# Replacing residues in a minibinder against phosphoribosylpyrophosphate synthetase

The target, from Pontibacter phosphoribosylpyrophosphate synthetase: MPQYTTFSEAIRDMRERGFTRTFTIQQQELFCPDTGSSLPPERLTLVEHHRVQAPDTLEGEREVYGFRTDDNVLGLMTSTYAAYDPAGFAAVFERCRKGRS

The starting minibinder, 86 residues long: SSELERLLKEFRAKLEKLPPSPDVERALKFVDEFISSLDLVKSRKAANKLARAVSKIGQKHPDAEESADAIIYLVLRELNEYERSQ

Predicted starting complex, target first:
Amino acid sequence: MPQYTTFSEAIRDMRERGFTRTFTIQQQELFCPDTGSSLPPERLTLVEHHRVQAPDTLEGEREVYGFRTDDNVLGLMTSTYAAYDPAGFAAVFERCRKGRS
Amino acid sequence: SSELERLLKEFRAKLEKLPPSPDVERALKFVDEFISSLDLVKSRKAANKLARAVSKIGQKHPDAEESADAIIYLVLRELNEYERSQ
Repeated sequence: MPQYTTFSEAIRDMRERGFTRTFTIQQQELFCPDTGSSLPPERLTLVEHHRVQAPDTLEGEREVYGFRTDDNVLGLMTSTYAAYDPAGFAAVFERCRKGRS
Repeated sequence: SSELERLLKEFRAKLEKLPPSPDVERALKFVDEFISSLDLVKSRKAANKLARAVSKIGQKHPDAEESADAIIYLVLRELNEYERSQ
């Protein structure tokens, strides 16, 4: 699994490796701006998880999550939502499937 | 929604530094419309268009990803709050 030293490095590499969709959280579901649609987290598999130092943030680090949908579409979600609603983020994240590394 | 307005202005500054493209032009258009009238958050059609446009910028320009994601989250949260209150 790749290791990254900066947040932008992680995003750039993951996008180049095919994580081209964006996921965010709205109303306790995963929202995809690309399609304007929501997905239940249970239909997403977490296939990559990266933590990088971000000393200019409240938590001192940022996280990037790589997901695969049931129809094999790759996308990523950043930890930006967690900064606004940590409990809501945790609840949605726990519902996501966890893939084999 | 002073936080959303602040983020839109910051994002606009990032957009001005990017090479011209149809995606950048579309994002600038929607960002400027929302800065001019934040009441547009009450329109699901307008909010979704903004979210998609800024998301495309973040997808191509990693340095803009966090700013794009924050705008997406906030504009849709404000829309959802408005719709719940009707």

Binder helix 5 runs across the site, from a target helix bearing F7, S8, I11, R12 and R15, past strand residues R62 and T78 and helical residues T80, Y81 and Y84, to Q26, Q27 and F31. Binder helix 4 meets the target's loop residues T22, P33 and D34.

All structures and binding outcomes here are computational estimates, and none has been measured. Each step makes one replacement in the best binder so far, called the reference.

## L76H

Binder L76, on helix 5, rests against target Q26 and F31. Is it true that L76H would impair recognition of the target?

No, predicted recognition improves greatly, and this variant becomes the reference. Histidine keeps both contacts and adds a hydrogen bond to Q26, so a polar ring probably suits this mix of amide and aromatic neighbours. Nearby, binder N48 meets target F31 and binder N80 moves its hydrogen bond from target Q26 to Q27, while binder I72 and Y73 lose their links to target P33 and Q26, respectively.

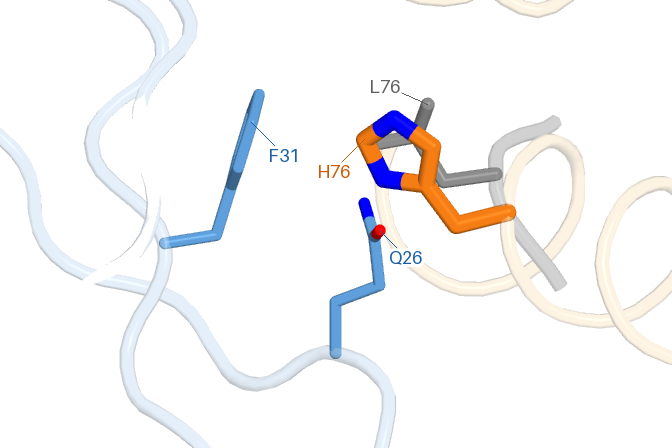
L76H beside target Q26 and F31, with the old side chain gray, the new one orange and target residues blue. Only one of the repeated predictions is pictured each time, with dashes for its possible hydrogen bonds; the text follows the consensus of the predictions, so the two can differ.

## D69N

Binder D69, midway along helix 5, hydrogen-bonds to target T78 and touches T80. Does D69N lose or gain affinity relative to the reference?

It is predicted to lose a great deal. Asparagine keeps both contacts, although a hydrogen bond between binder E3 and target Y84 disappears. The negative charge may matter, but the local contacts do not explain the loss.

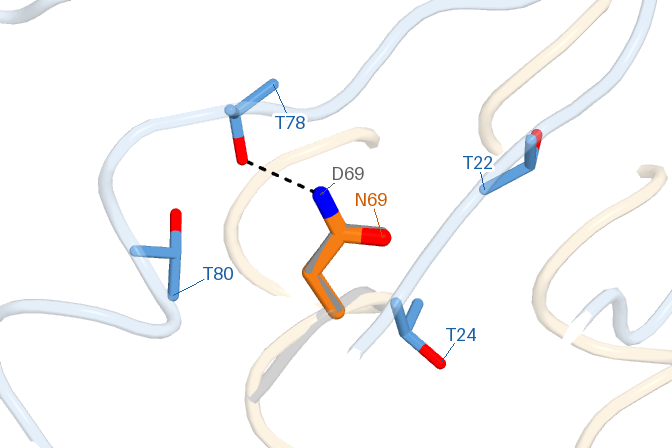
D69N among target T22, T24, T78 and T80.

## R52N

Binder R52, on helix 4, lies against target P33. Is R52N an improvement over the reference?

No, modelled binding is far weaker. Asparagine hydrogen-bonds to the backbone of P33, and binder D69 and Y73 gain contacts with target Y81 and D85, respectively. These apparently cannot make up for a large side chain lying along the loop.

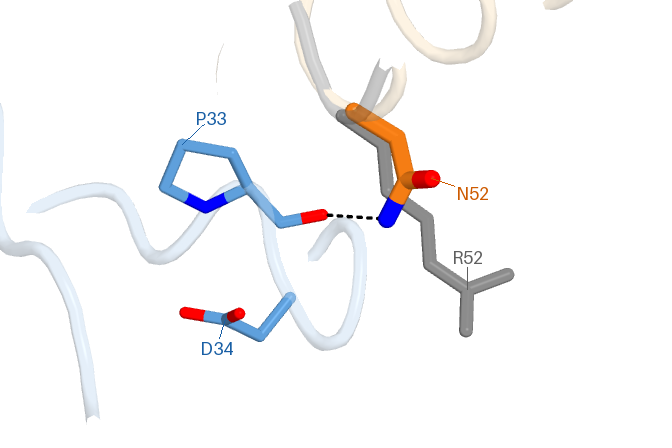
R52N beside target P33 and D34.

## E66K

Binder E66, on helix 5, touches target F7 and forms a salt bridge with target R62. Is E66K likely to harm binding?

Yes, the predicted harm is large. Lysine still touches R62, but the salt bridge and the F7 contact are gone. Placing a positive charge beside arginine probably adds repulsion.

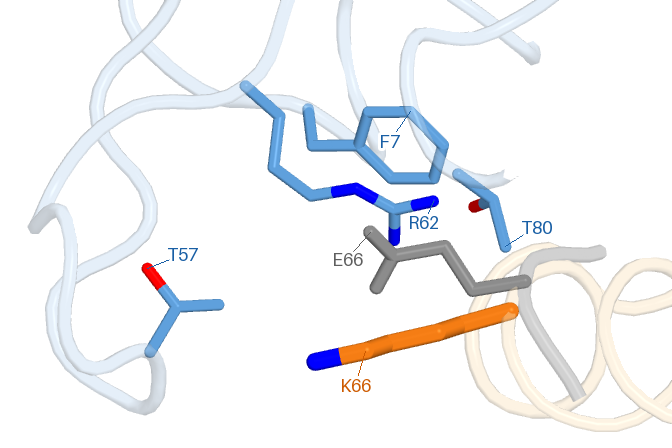
E66K with target F7, T57, R62 and T80.

## N48Q

Binder N48, on helix 4, sits against target F31. Hypothetically, would N48Q make binding worse or better?

Worse, by the computed estimate. Glutamine leaves F31 and only grazes target G36. Other contacts shift too, with binder I72 taking over from R52 at target P33. The longer amide seems to fit this spot less well.

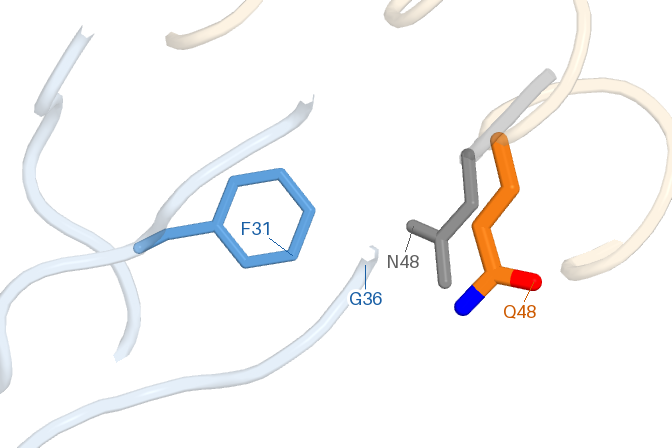
N48Q near target F31 and G36.

## E3K

Binder E3 reaches from helix 1 to hydrogen-bond with target Y84. How would you characterise the outcome of E3K?

Predicted binding is impaired. Lysine merely brushes Y84, and the hydrogen bond is lost. The likely reason is that glutamate can accept a hydrogen bond from the tyrosine hydroxyl, whereas charged lysine cannot.

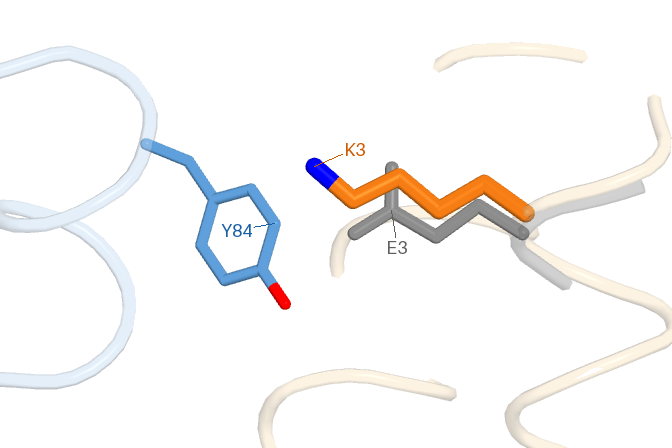
E3K beside target Y84.

## N80Q

Binder N80, late in helix 5, touches target Q27 and hydrogen-bonds to it. Is it true that N80Q would impair recognition?

No, predicted recognition stays about the same, and the reference keeps N80. Glutamine retains the contact without the hydrogen bond, which suggests that this particular bond contributes little.

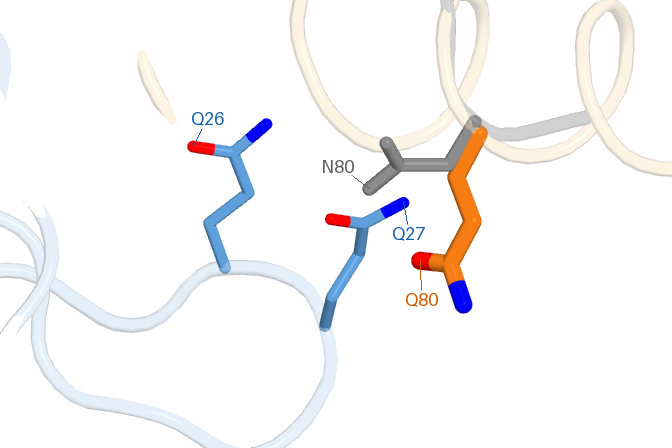
N80Q with target Q26 and Q27.

## P62G

Binder P62, at the start of helix 5, nestles against target S8, I11 and R12. Does P62G gain affinity or lose it?

Computed affinity falls sharply. Glycine makes only glancing contact with S8 and I11, and binder E3 loses its bond to target Y84. Proline probably supplies both a nonpolar surface and a rigid backbone, neither of which glycine offers.

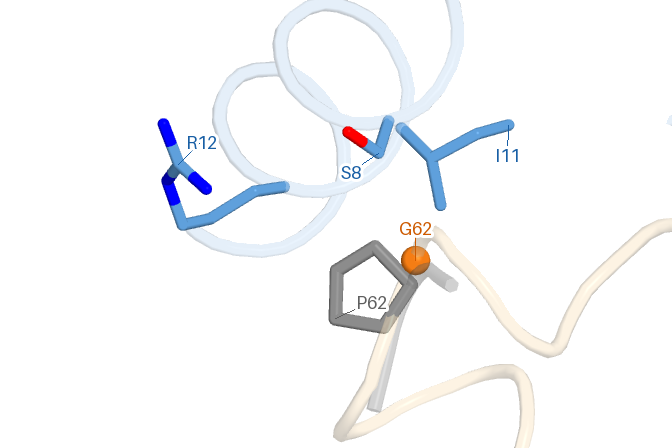
P62G with target S8, I11 and R12.

## N48Y

Binder N48 contacts the ring of target F31. Does N48Y improve on the reference?

No, it is a large setback for predicted binding. Tyrosine keeps the F31 contact and adds a hydrogen bond to target Q26, but binder R52 comes away from target P33. The extra bulk may disturb how helix 4 sits, despite the favorable look of the new bond.

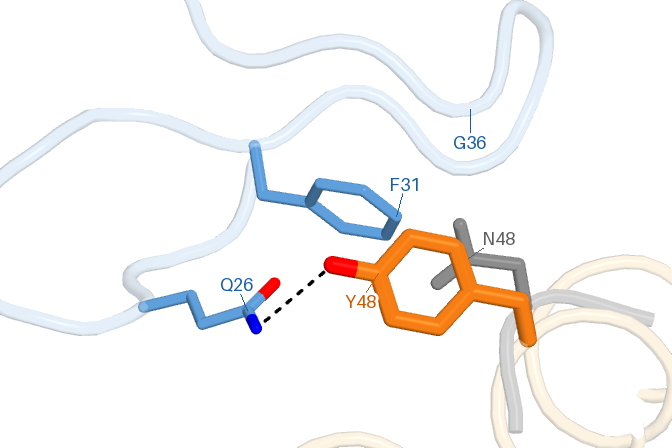
N48Y with target Q26, F31 and G36.

## R52E

Binder R52 leans on target P33, next to the acidic D34. Is R52E likely to be harmful?

Yes, it is expected to weaken binding severely. Glutamate scarcely reaches P33 and D34. It gives up close contact with the loop, and its negative charge is probably repelled by D34.

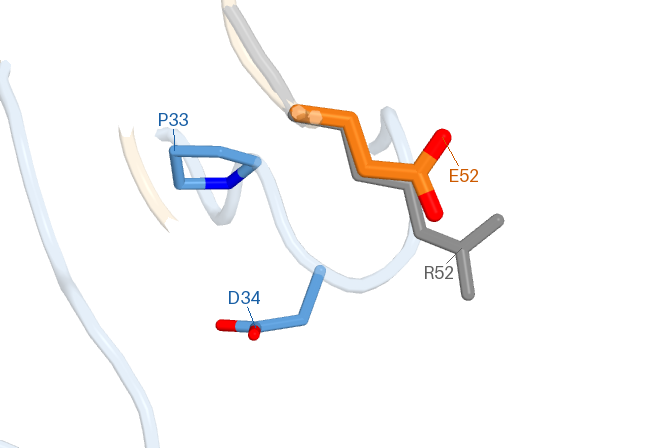
R52E beside target P33 and D34.

## R52Y

The reference still has binder R52 against target P33. Would R52Y make it a worse binder or a better one?

Better, in the prediction, and Y52 joins H76 in the reference. Tyrosine lies against target D34, which also gains a salt bridge with binder K56, and binder N80 regains its bond to target Q26. Binder S55 loses its bond to target T22, and binder I72 eases away from target T24. Position 52 seems to favor a large side chain that covers the loop without bringing negative charge.

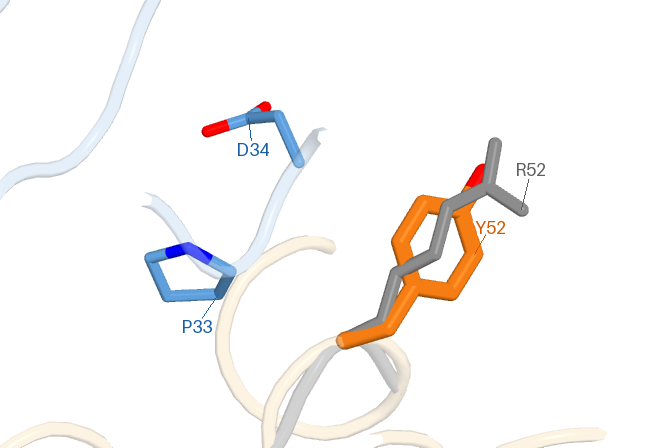
R52Y beside target P33 and D34.

## I72L

Binder I72, on helix 5, now only skims target T24 and P33. What is the binding outcome of I72L?

Modelled binding is greatly impaired. Yet leucine sits more closely against both residues, and binder D69 gains a hydrogen bond to target Y81. The contacts do not account for this result.

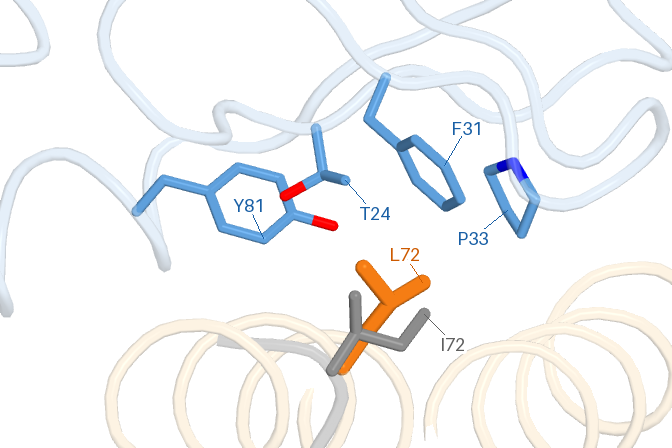
I72L among target T24, F31, P33 and Y81.

## A70D

Binder A70, on helix 5, presents its methyl group to target Y84. Is it true that A70D would impair recognition?

True, predicted recognition suffers badly. Aspartate still touches Y84 and adds a hydrogen bond to target T80, while binder N80 loses its bond to target Q26. Stripping water from a charged group in this space may cost more than the new bond returns.

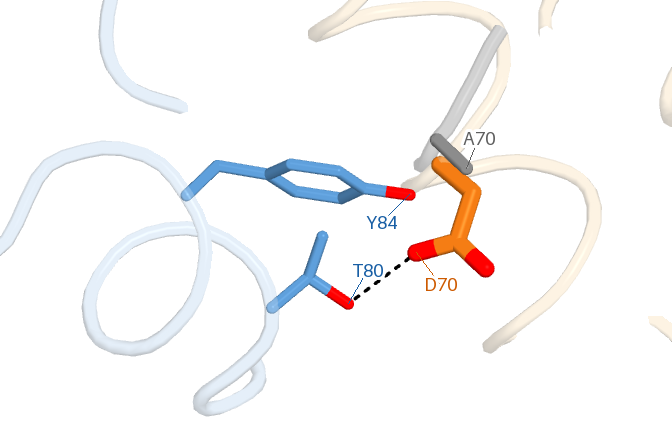
A70D with target T80 and Y84.

## E66Q

Binder E66 pairs its charge with target R62 and contacts target F7. Relative to the reference, does E66Q lose or gain affinity?

It loses much of its predicted affinity. Glutamine touches both residues and hydrogen-bonds to R62, but cannot form the salt bridge. Binder N80 also loses its bond to target Q26. With side-chain shape nearly unchanged, the missing charge is the likeliest cause.

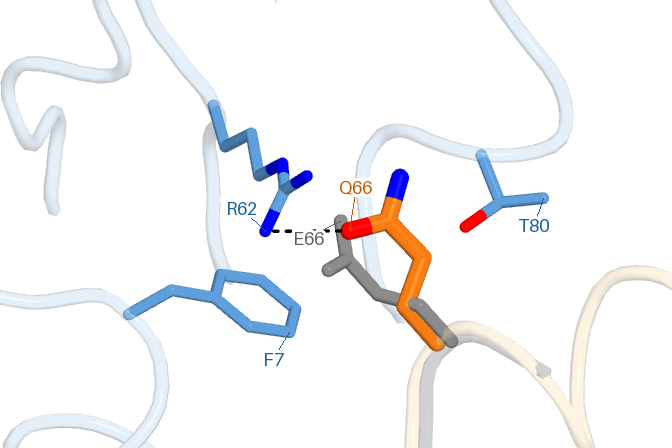
E66Q with target F7, R62 and T80.

## E66T

Binder E66 is long enough to reach both target F7 and R62. Is E66T an improvement?

No, computed binding is weaker. Threonine touches R62 without a salt bridge and misses F7, and binder E65 loses contact with target I11. Every replacement tried here removes the negative charge, which probably explains their shared direction, though the contacts leave unclear why threonine costs less than glutamine.

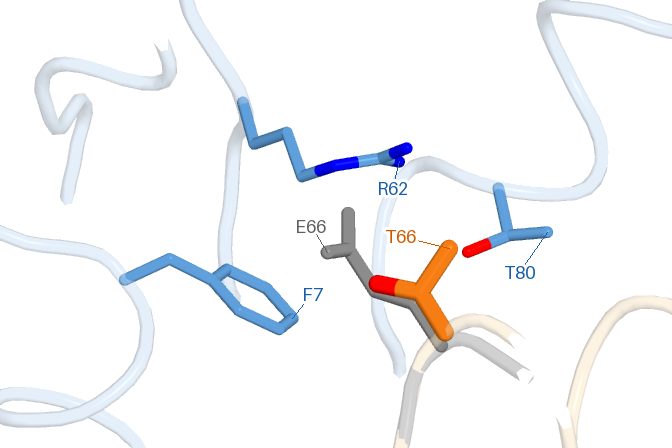
E66T with target F7, R62 and T80.

## H76M

Binder H76 lies against target Q26 and F31. Is H76M likely to harm binding?

Yes, the expected harm is large. The variant cannot be placed reliably on the target, so its contacts are unknown. Since leucine also fares far worse than histidine, this spot may prefer a polar ring to a nonpolar chain.

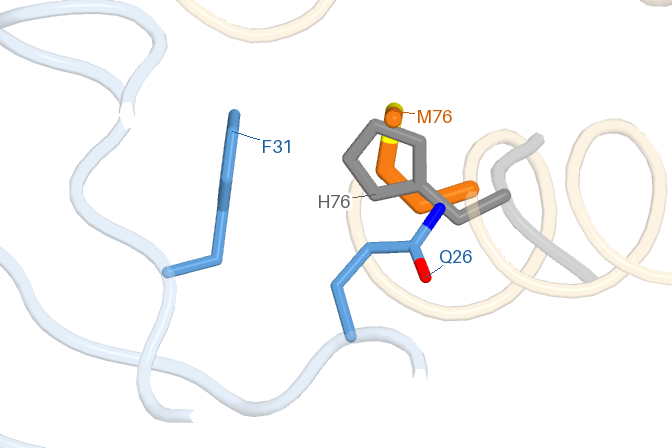
H76M laid onto the earlier design's pose, with target Q26 and F31.

## N48S

Binder N48 now makes only light contact with target F31 and G36. Would N48S make binding worse or better?

Much worse, according to the prediction. No dependable bound arrangement emerges, so contacts cannot supply a reason. Smaller, longer and aromatic replacements all fall short of asparagine, hinting at a narrow preference in size and shape.

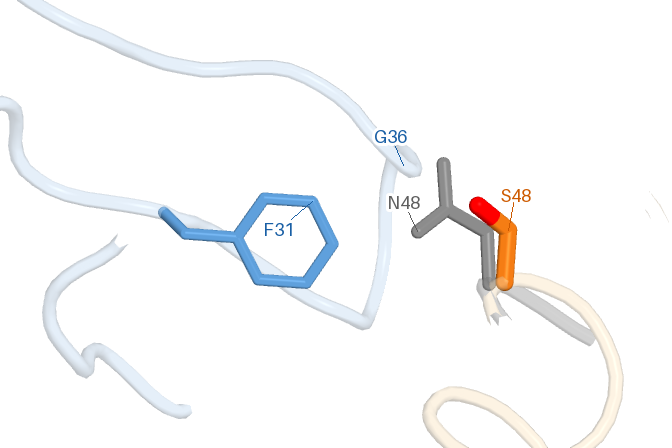
N48S laid onto the earlier design's pose, with target F31 and G36.

## L76H + R52Y

The best design overall carries L76H + R52Y. Its predicted binding is far better than that of the starting design, and its interface is modelled with confidence.

Its sequence: SSELERLLKEFRAKLEKLPPSPDVERALKFVDEFISSLDLVKSRKAANKLAYAVSKIGQKHPDAEESADAIIYLVHRELNEYERSQ

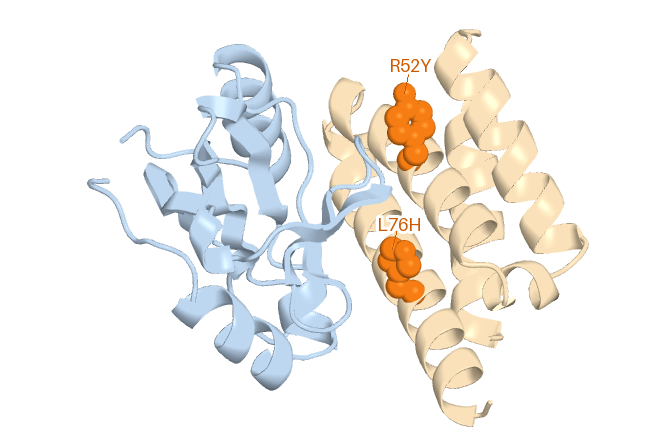
The whole final complex, with the target pale blue, the binder pale orange and the side chains from L76H + R52Y as orange spheres.

## What this target wants from a binder

Along binder helix 5, the predictions favor proline at 62 against the target helix, glutamate at 66 to pair with target R62, aspartate at 69 beside target T78, a small alanine at 70 against target Y84, and histidine at 76 between target Q26 and F31. Binder position 80 accepts either amide side chain. Binder E65, which pairs with target R15, and binder Y73, which meets target Y81 and Y84, also line the interface but are untested.

On binder helix 4, the predictions favor asparagine at 48 and a large residue at 52, preferably tyrosine, over the target's P33 and D34. On binder helix 1, they favor glutamate at 3 as a partner for target Y84.

They argue against neutralising or reversing the tested acidic residues, adding negative charge at binder position 52 or 70, putting glycine at 62, and using a nonpolar chain at 76. Even conservative swaps such as I72L and N48Q weaken predicted binding, and an added hydrogen bond or closer contact is not enough to mark a better design.